Mutating a nanobody against a Mesorhizobium VbhA domain protein

The target was an antitoxin VbhA domain-containing protein from Mesorhizobium, possibly a single domain of the full protein.

Target sequence: MMGKQLQQRYMRVTDEKSSFLRDVCKTLRREYGYPAGSEQAMGIANEILALFESGLTDEESLLDAYRRGKV

Starting nanobody (VHH) sequence: QVQLQESGGGLVQPGGSLRLSCAASGFTSSRVVVGWFRQAPGKEREFVAASDWDGGSTNYADSVKGRFTISTDNAKNTVYLQMNSLNSGDTAVYYCAAVELGSGPGGPRTPSRYWGQGTQVTVSS

Predicted structure:
Amino acid sequence: MMGKQLQQRYMRVTDEKSSFLRDVCKTLRREYGYPAGSEQAMGIANEILALFESGLTDEESLLDAYRRGKV
Amino acid sequence: QVQLQESGGGLVQPGGSLRLSCAASGFTSSRVVVGWFRQAPGKEREFVAASDWDGGSTNYADSVKGRFTISTDNAKNTVYLQMNSLNSGDTAVYYCAAVELGSGPGGPRTPSRYWGQGTQVTVSS
């Protein structure tokens, strides 16, 4: 259920924005040591998309917001 | 339960200023981004401003840059939007919004998104 809304929003993102968001997610996935295609990597994508749609649209802001509170 | 309550809307003359407040409570995580959206009659809701809860990262819609300032007061659990140099294009219902990210490891998740009830801002001559 929850994934359908995120999938629909993802499908509306332009190719330039999709590439940018994929690079942010790749940076975080590697930083935290999650394998490509893992559930944890998908969790990063879900949260980064939500942050982007909340108005944080540059790499530094997205990385900072994602990292905050991660221990 | 997360609750967002806006206040501070009203009628203001062009060129005037107004400060909106949003009391925010009930978050279970420190990983929160807060912000403001607005909706004029007959138009889609549009982004205005966003800040992470600690105020380190901010972003603004181009139409409000230099005129609006988002800020947070962690001691009061409140988000503010200072609006200066208002014009008729700023007339809208303003909504406080928040995204709360999950804490800790786990599989795919949908972050939680919350909205306030809205407060009317009317700029008229």

The site ran along a target helix from E39 to S54, through a loop at G55, L56 and T57, and along a second helix to a tail bearing R68, G69 and K70. It offered a hydrophobic patch around L51 and L56, flanked by charged residues such as E47, D64 and R68. All three of the binder's complementarity-determining regions (CDRs) touched it. Numbering is sequential along each chain and follows no antibody scheme.

All structures and binding effects here were predicted by a model, and experiments might show otherwise. The starting design served as the first baseline.

Variant 1. G104A and P111Y were made together in the binder's CDR3. G104 had only grazed target K70, whereas P111 had rested against target N46, E47 and A50. Predicted affinity decreased sharply, and the model could not place the binder with confidence. A tyrosine may have been too large for the place where proline met the helix, although the paired mutations could not be judged separately.

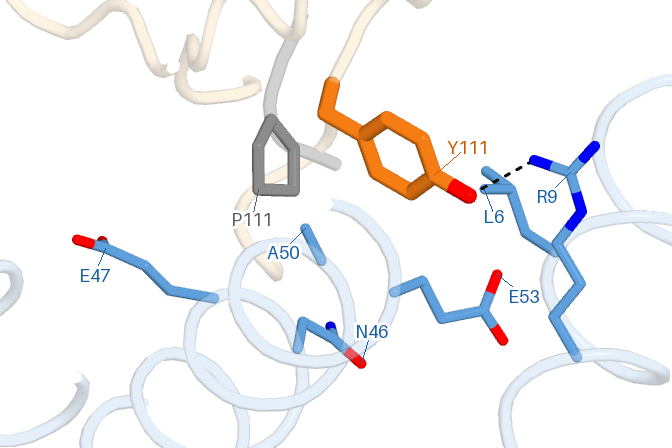
P111Y is shown with the old side chain in gray, the new one in orange, and target residues including N46, E47 and A50 in blue. The close-ups each come from a single predicted structure, whose polar contacts are dashed; some don't hold up in repeat predictions, and the text doesn't count them.

Variant 2. R31N replaced a CDR1 arginine that had formed a salt bridge with target E47, hydrogen-bonded to the backbone of Y66 and R68, and lain against R68 and G69. The variant was far less likely to bind, by the model, and no reliable arrangement of the complex emerged. Asparagine, short and neutral, probably could not link the acidic helix to the tail as arginine had.

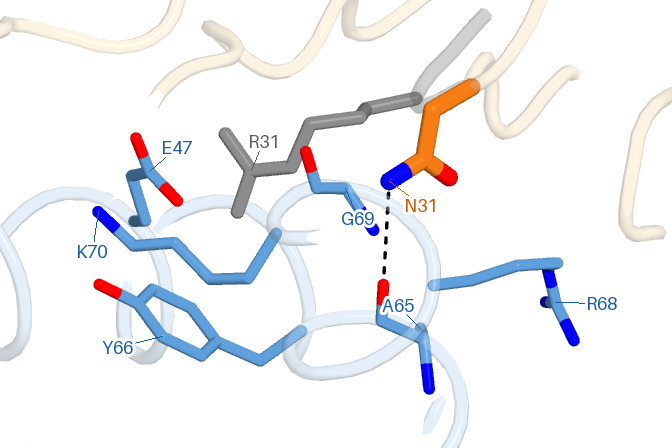
R31N is shown with target E47, Y66, R68 and G69.

Variant 3. In CDR3, L101F put an aromatic ring in place of a leucine that had contacted target E47 and L51. The mutation was predicted to destabilize the complex severely. Its new contacts were uncertain, but the broad, rigid ring may have fitted poorly into a space that accommodated a branched aliphatic side chain.

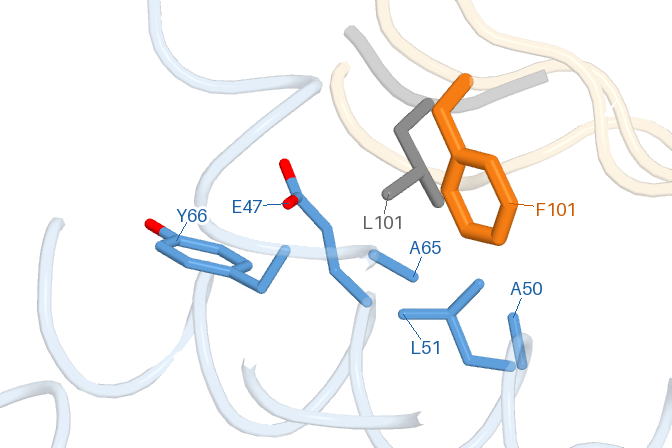
L101F is shown beside target E47, A50, L51 and Y66.

Variant 4. S57T added a methyl group to a CDR2 serine that had touched target S61. Predicted affinity was essentially unchanged, and the baseline was kept. T57 contacted target L56 and S61 and hydrogen-bonded to R68. Elsewhere, binder D52 settled against target R68, and binder R109 gained a salt bridge to target E47 and a hydrogen bond to Y66. The position apparently tolerated another small hydroxyl side chain, but the added contacts brought no computed advantage.

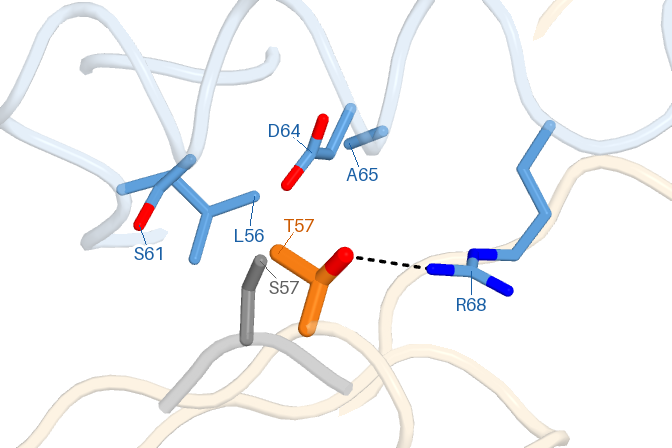
S57T is shown with target L56, S61 and R68.

Variant 5. L101A shortened the CDR3 leucine that had lain against target E47 and L51. This was expected to reduce affinity greatly, and the binder's position became uncertain. Alanine probably left the hydrophobic surface of target L51 poorly covered. Taken with L101F, the result suggested that this position depended on size and shape as well as nonpolar character.

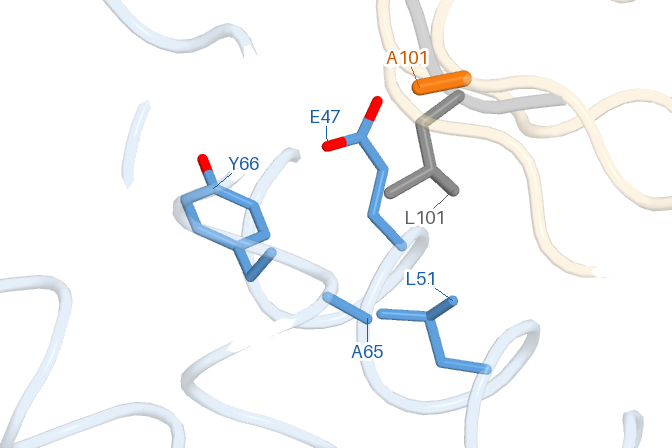
L101A is laid onto the earlier design's pose, near target E47, L51, A65 and Y66.

Variant 6. G106T and R113F both altered CDR3. G106 had brushed target Q40, and R113 had sat near another positive residue, target R9. The pair was computed to be highly unfavorable and gave no dependable structure of the complex. Removing a repulsion can help in principle, but any such benefit was apparently outweighed. Threonine may have restricted the loop, or phenylalanine may have suited its surroundings poorly.

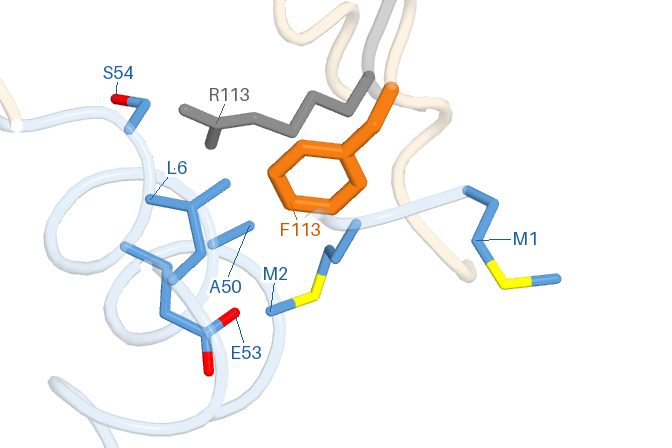
R113F is shown with target L6, A50, E53 and S54.

Variant 7. V33F in CDR1 was combined with G107N in CDR3. V33 had nestled against target L51 and L56, while G107 had made marginal contact with target E39. Predicted affinity decreased, and the new contacts could not be established. Crowding of the hydrophobic patch by phenylalanine was a plausible cause, though the loss of a flexible glycine could also have contributed.

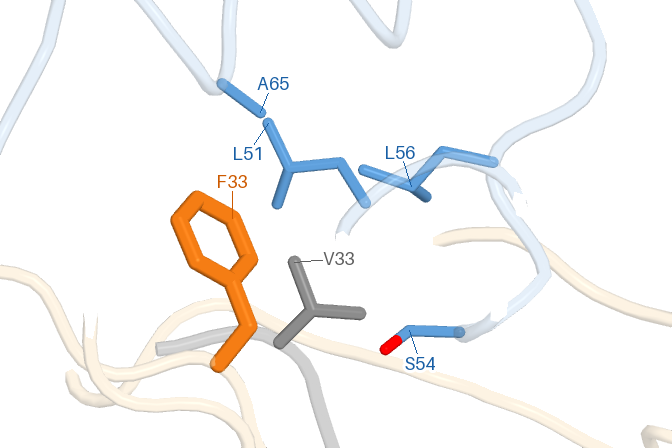
V33F is shown beside target L51, S54, L56 and A65.

Variant 8. D54Y in CDR2 was paired with R113L in CDR3. D54 had lain against target R68 and formed a salt bridge with it, and R113 had been close to target R9. By the model, this variant was much less likely to bind, with no well-defined placement on the target. Tyrosine could not preserve the salt bridge, which may explain the loss. However, both variants that replaced binder R113 fared badly, so a role for that arginine remained possible.

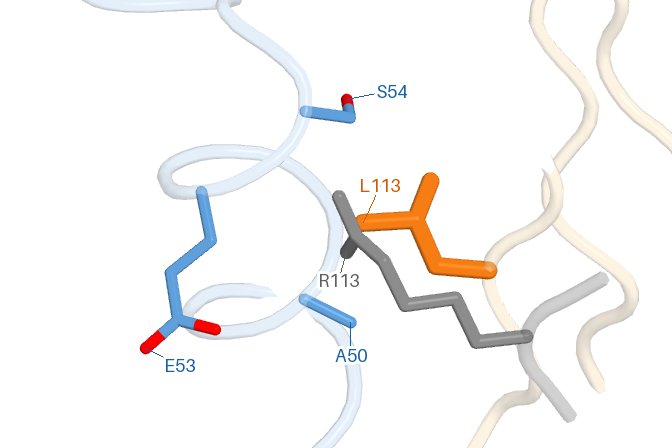
R113L is shown with target A50, E53 and S54.

Variant 9. R31K in CDR1 accompanied G107L in CDR3. R31 had joined target E47 to the backbone of Y66 and R68, while G107 had scarcely reached target E39. Together the mutations were predicted to destabilize the complex greatly, leaving its geometry unresolved. Lysine kept the positive charge but lacked the flat guanidinium group that lets arginine donate hydrogen bonds in several directions. That difference may have mattered, although G107L prevented a clean comparison.

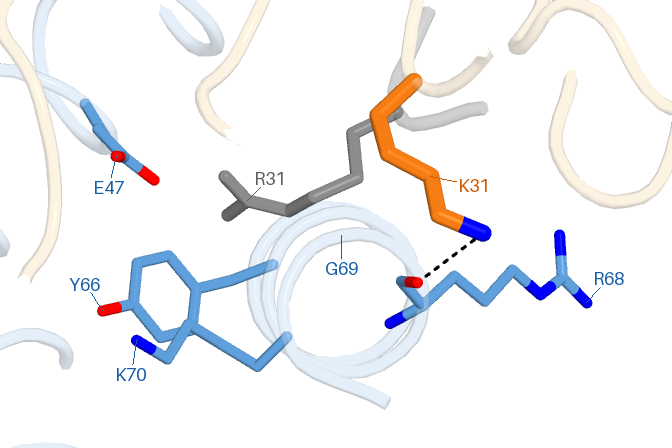
R31K is shown near target E47, Y66, R68 and K70.

Variant 10. S57D introduced a negative charge at the CDR2 serine that had rested on target S61. Predicted affinity decreased steeply, and no trustworthy contacts could be assigned. Because neutral threonine had been tolerated, charge was a likelier cause than bulk. The carboxylate may have been repelled by nearby target E60 and D64, or been costly to strip of water.

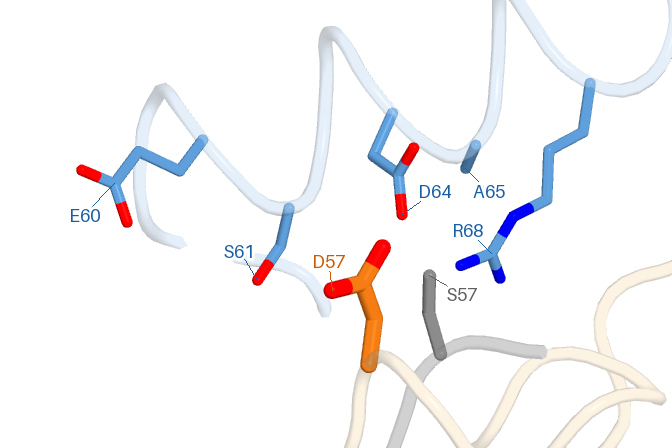
S57D is shown among target E60, S61, D64 and R68.

Variant 11. R31Q placed a neutral amide at the CDR1 position that had paired with target E47 and bonded to the backbone of Y66 and R68. The mutation was computed to be strongly unfavorable, and the model found no convincing binding mode. Glutamine reaches farther than asparagine but likewise cannot form a salt bridge. Both single mutations therefore pointed to a need for arginine's combination of length, charge and hydrogen bonding.

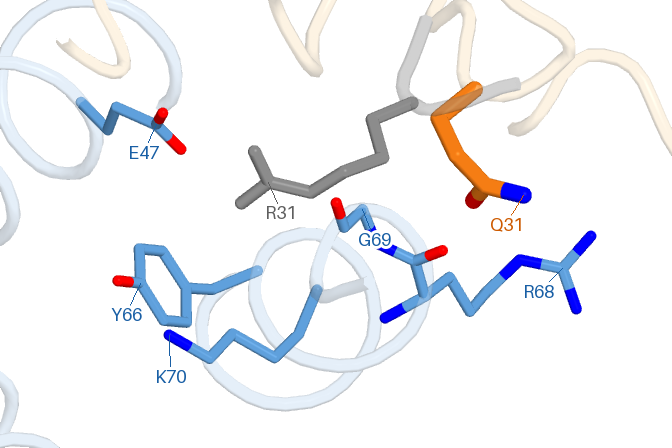
R31Q is shown with target E47, Y66, R68 and G69.

Variant 12. P105S changed a CDR3 proline that had made no lasting contact with the target. Predicted affinity increased, and the variant became the baseline. S105 made no lasting contact either, so the contacts did not explain the gain. Releasing proline's backbone constraint may have let the glycine-rich loop settle more comfortably.

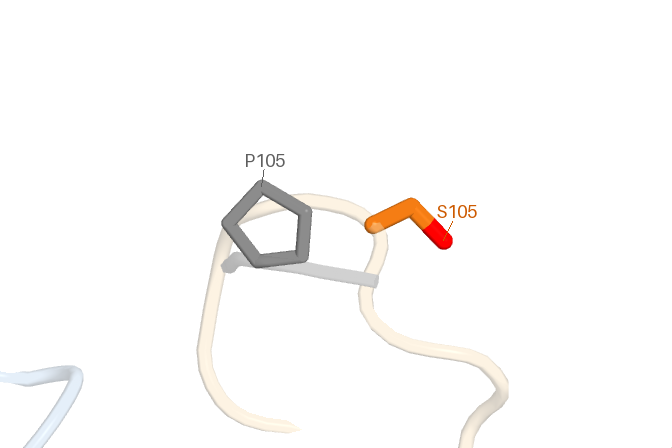
P105S is shown with the old binder laid onto the new pose and no target residue close enough to be drawn.

Variant 13. On the baseline carrying P105S, D52E lengthened a CDR2 aspartate that had contacted target R68 and formed a salt bridge with it. The mutation was expected to enhance affinity greatly and was carried forward. E52 kept both interactions and also reached target A65, although it came near the negative charge of D64. The extra methylene probably improved packing and eased the geometry of the salt bridge enough to outweigh that repulsion.

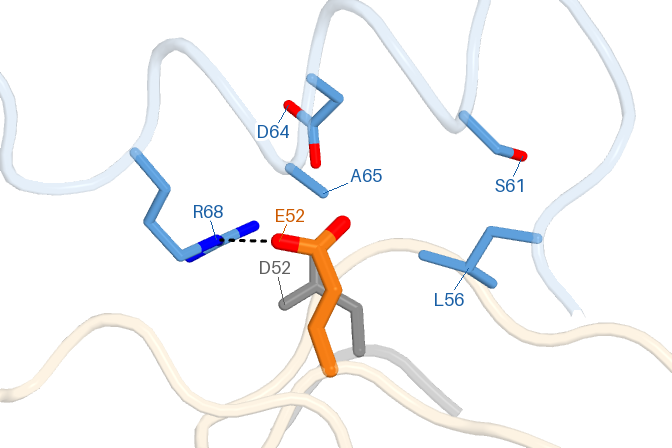
D52E is shown beside target D64, A65 and R68.

Variant 14. P108G and R109F changed adjacent CDR3 residues. In the baseline, P108 had leaned on target E39, while R109 had no persistent contact. The pair was predicted to stabilize the complex, and both mutations joined the baseline. G108 formed a backbone-to-backbone hydrogen bond with target E39, and F109 lightly brushed G43, N46 and E47. Glycine may have let the main chain approach the helix, but neither mutation was tested alone, so the credit could not be divided.

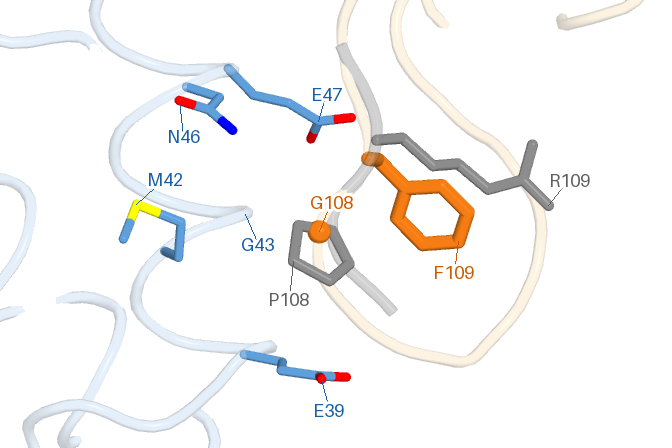
P108G and R109F are shown with target E39, G43, N46 and E47.

Variant 15. V33H replaced the CDR1 valine that now sat against target L51, S54 and L56. The model made this variant far less likely to bind and could not settle on its placement, so the baseline stood. Histidine is larger and more polar than valine and probably suited this largely hydrophobic patch poorly. The earlier variant containing V33F was also consistent with a limit on size.

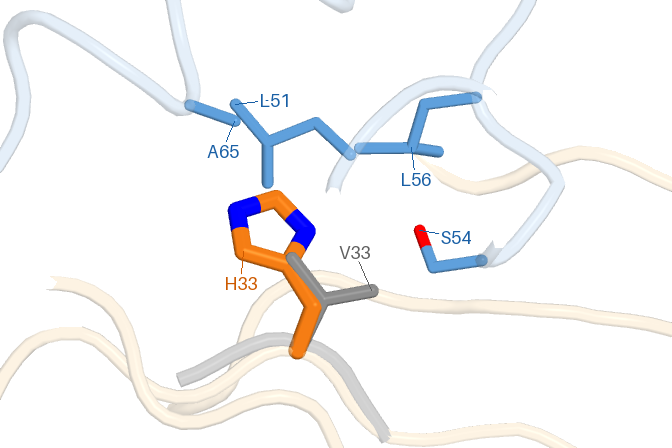
V33H is laid onto the earlier design's pose, beside target L51, S54, L56 and A65.

Variant 16. R31Y in CDR1 was combined with G56P in CDR2. R31 had held its salt bridge to target E47 and its hydrogen bonds to the Y66 and R68 backbone, while touching G69 and K70. G56 had only skimmed target D64 and R68. The mutations were expected to reduce affinity sharply and were not kept. The bound structure was uncertain, but tyrosine probably could not reproduce arginine's polar network, and proline may also have distorted CDR2.

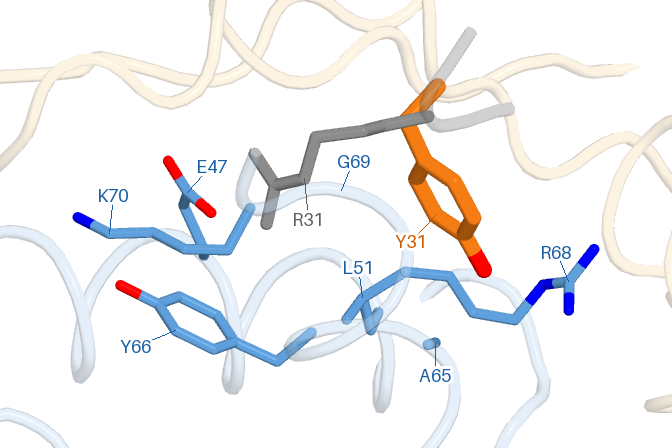
R31Y is shown with target E47, Y66, R68, G69 and K70.

The best design overall was variant 14, which carried D52E, P105S, P108G and R109F. Its predicted affinity was far higher than that of the starting design, and its interface was modelled with confidence.

Final nanobody sequence: QVQLQESGGGLVQPGGSLRLSCAASGFTSSRVVVGWFRQAPGKEREFVAASEWDGGSTNYADSVKGRFTISTDNAKNTVYLQMNSLNSGDTAVYYCAAVELGSGSGGGFTPSRYWGQGTQVTVSS

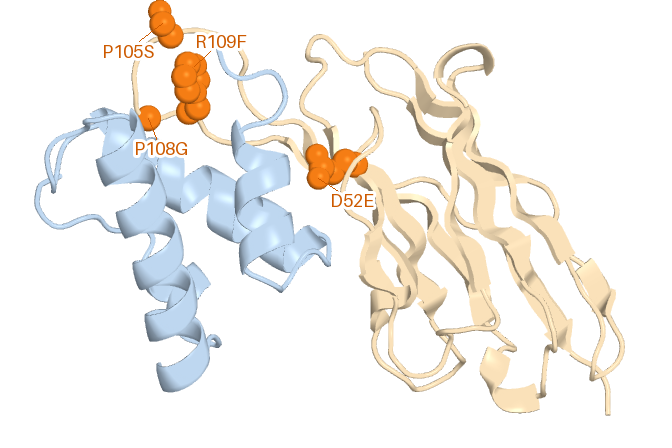
The whole final complex is shown with the target in pale blue, the binder in pale orange, and the changes D52E, P105S, P108G and R109F as orange spheres.

Against this target, the predictions favored a closely fitted hydrophobic center between charged anchors. One anchor was arginine at binder position 31, linking target E47 to the backbone of Y66 and R68. The other was an acid at binder position 52 facing target R68, with glutamate strongly preferred to aspartate. Between them, binder V33 and L101 supplied aliphatic side chains of moderate size around target L51, while a small, neutral hydroxyl residue suited binder position 57 beside target S61.

In CDR3, the predictions favored serine at 105 and the combination of glycine at 108 with phenylalanine at 109, while P111 stayed against the target helix. Binder F47, A50 and N59 met target G55, binder V99 touched target A50 and S54, and the backbone of binder G102 bonded to target E47, but alternatives at these positions were untested.

The clearest changes to avoid, by the model, were replacing binder R31, enlarging or truncating L101, placing histidine at 33, and adding negative charge at 57. Mutations at binder D54, P111 and R113, and at glycines 56, 104, 106 and 107, appeared only in unfavorable pairs, so the case for preserving each was less certain.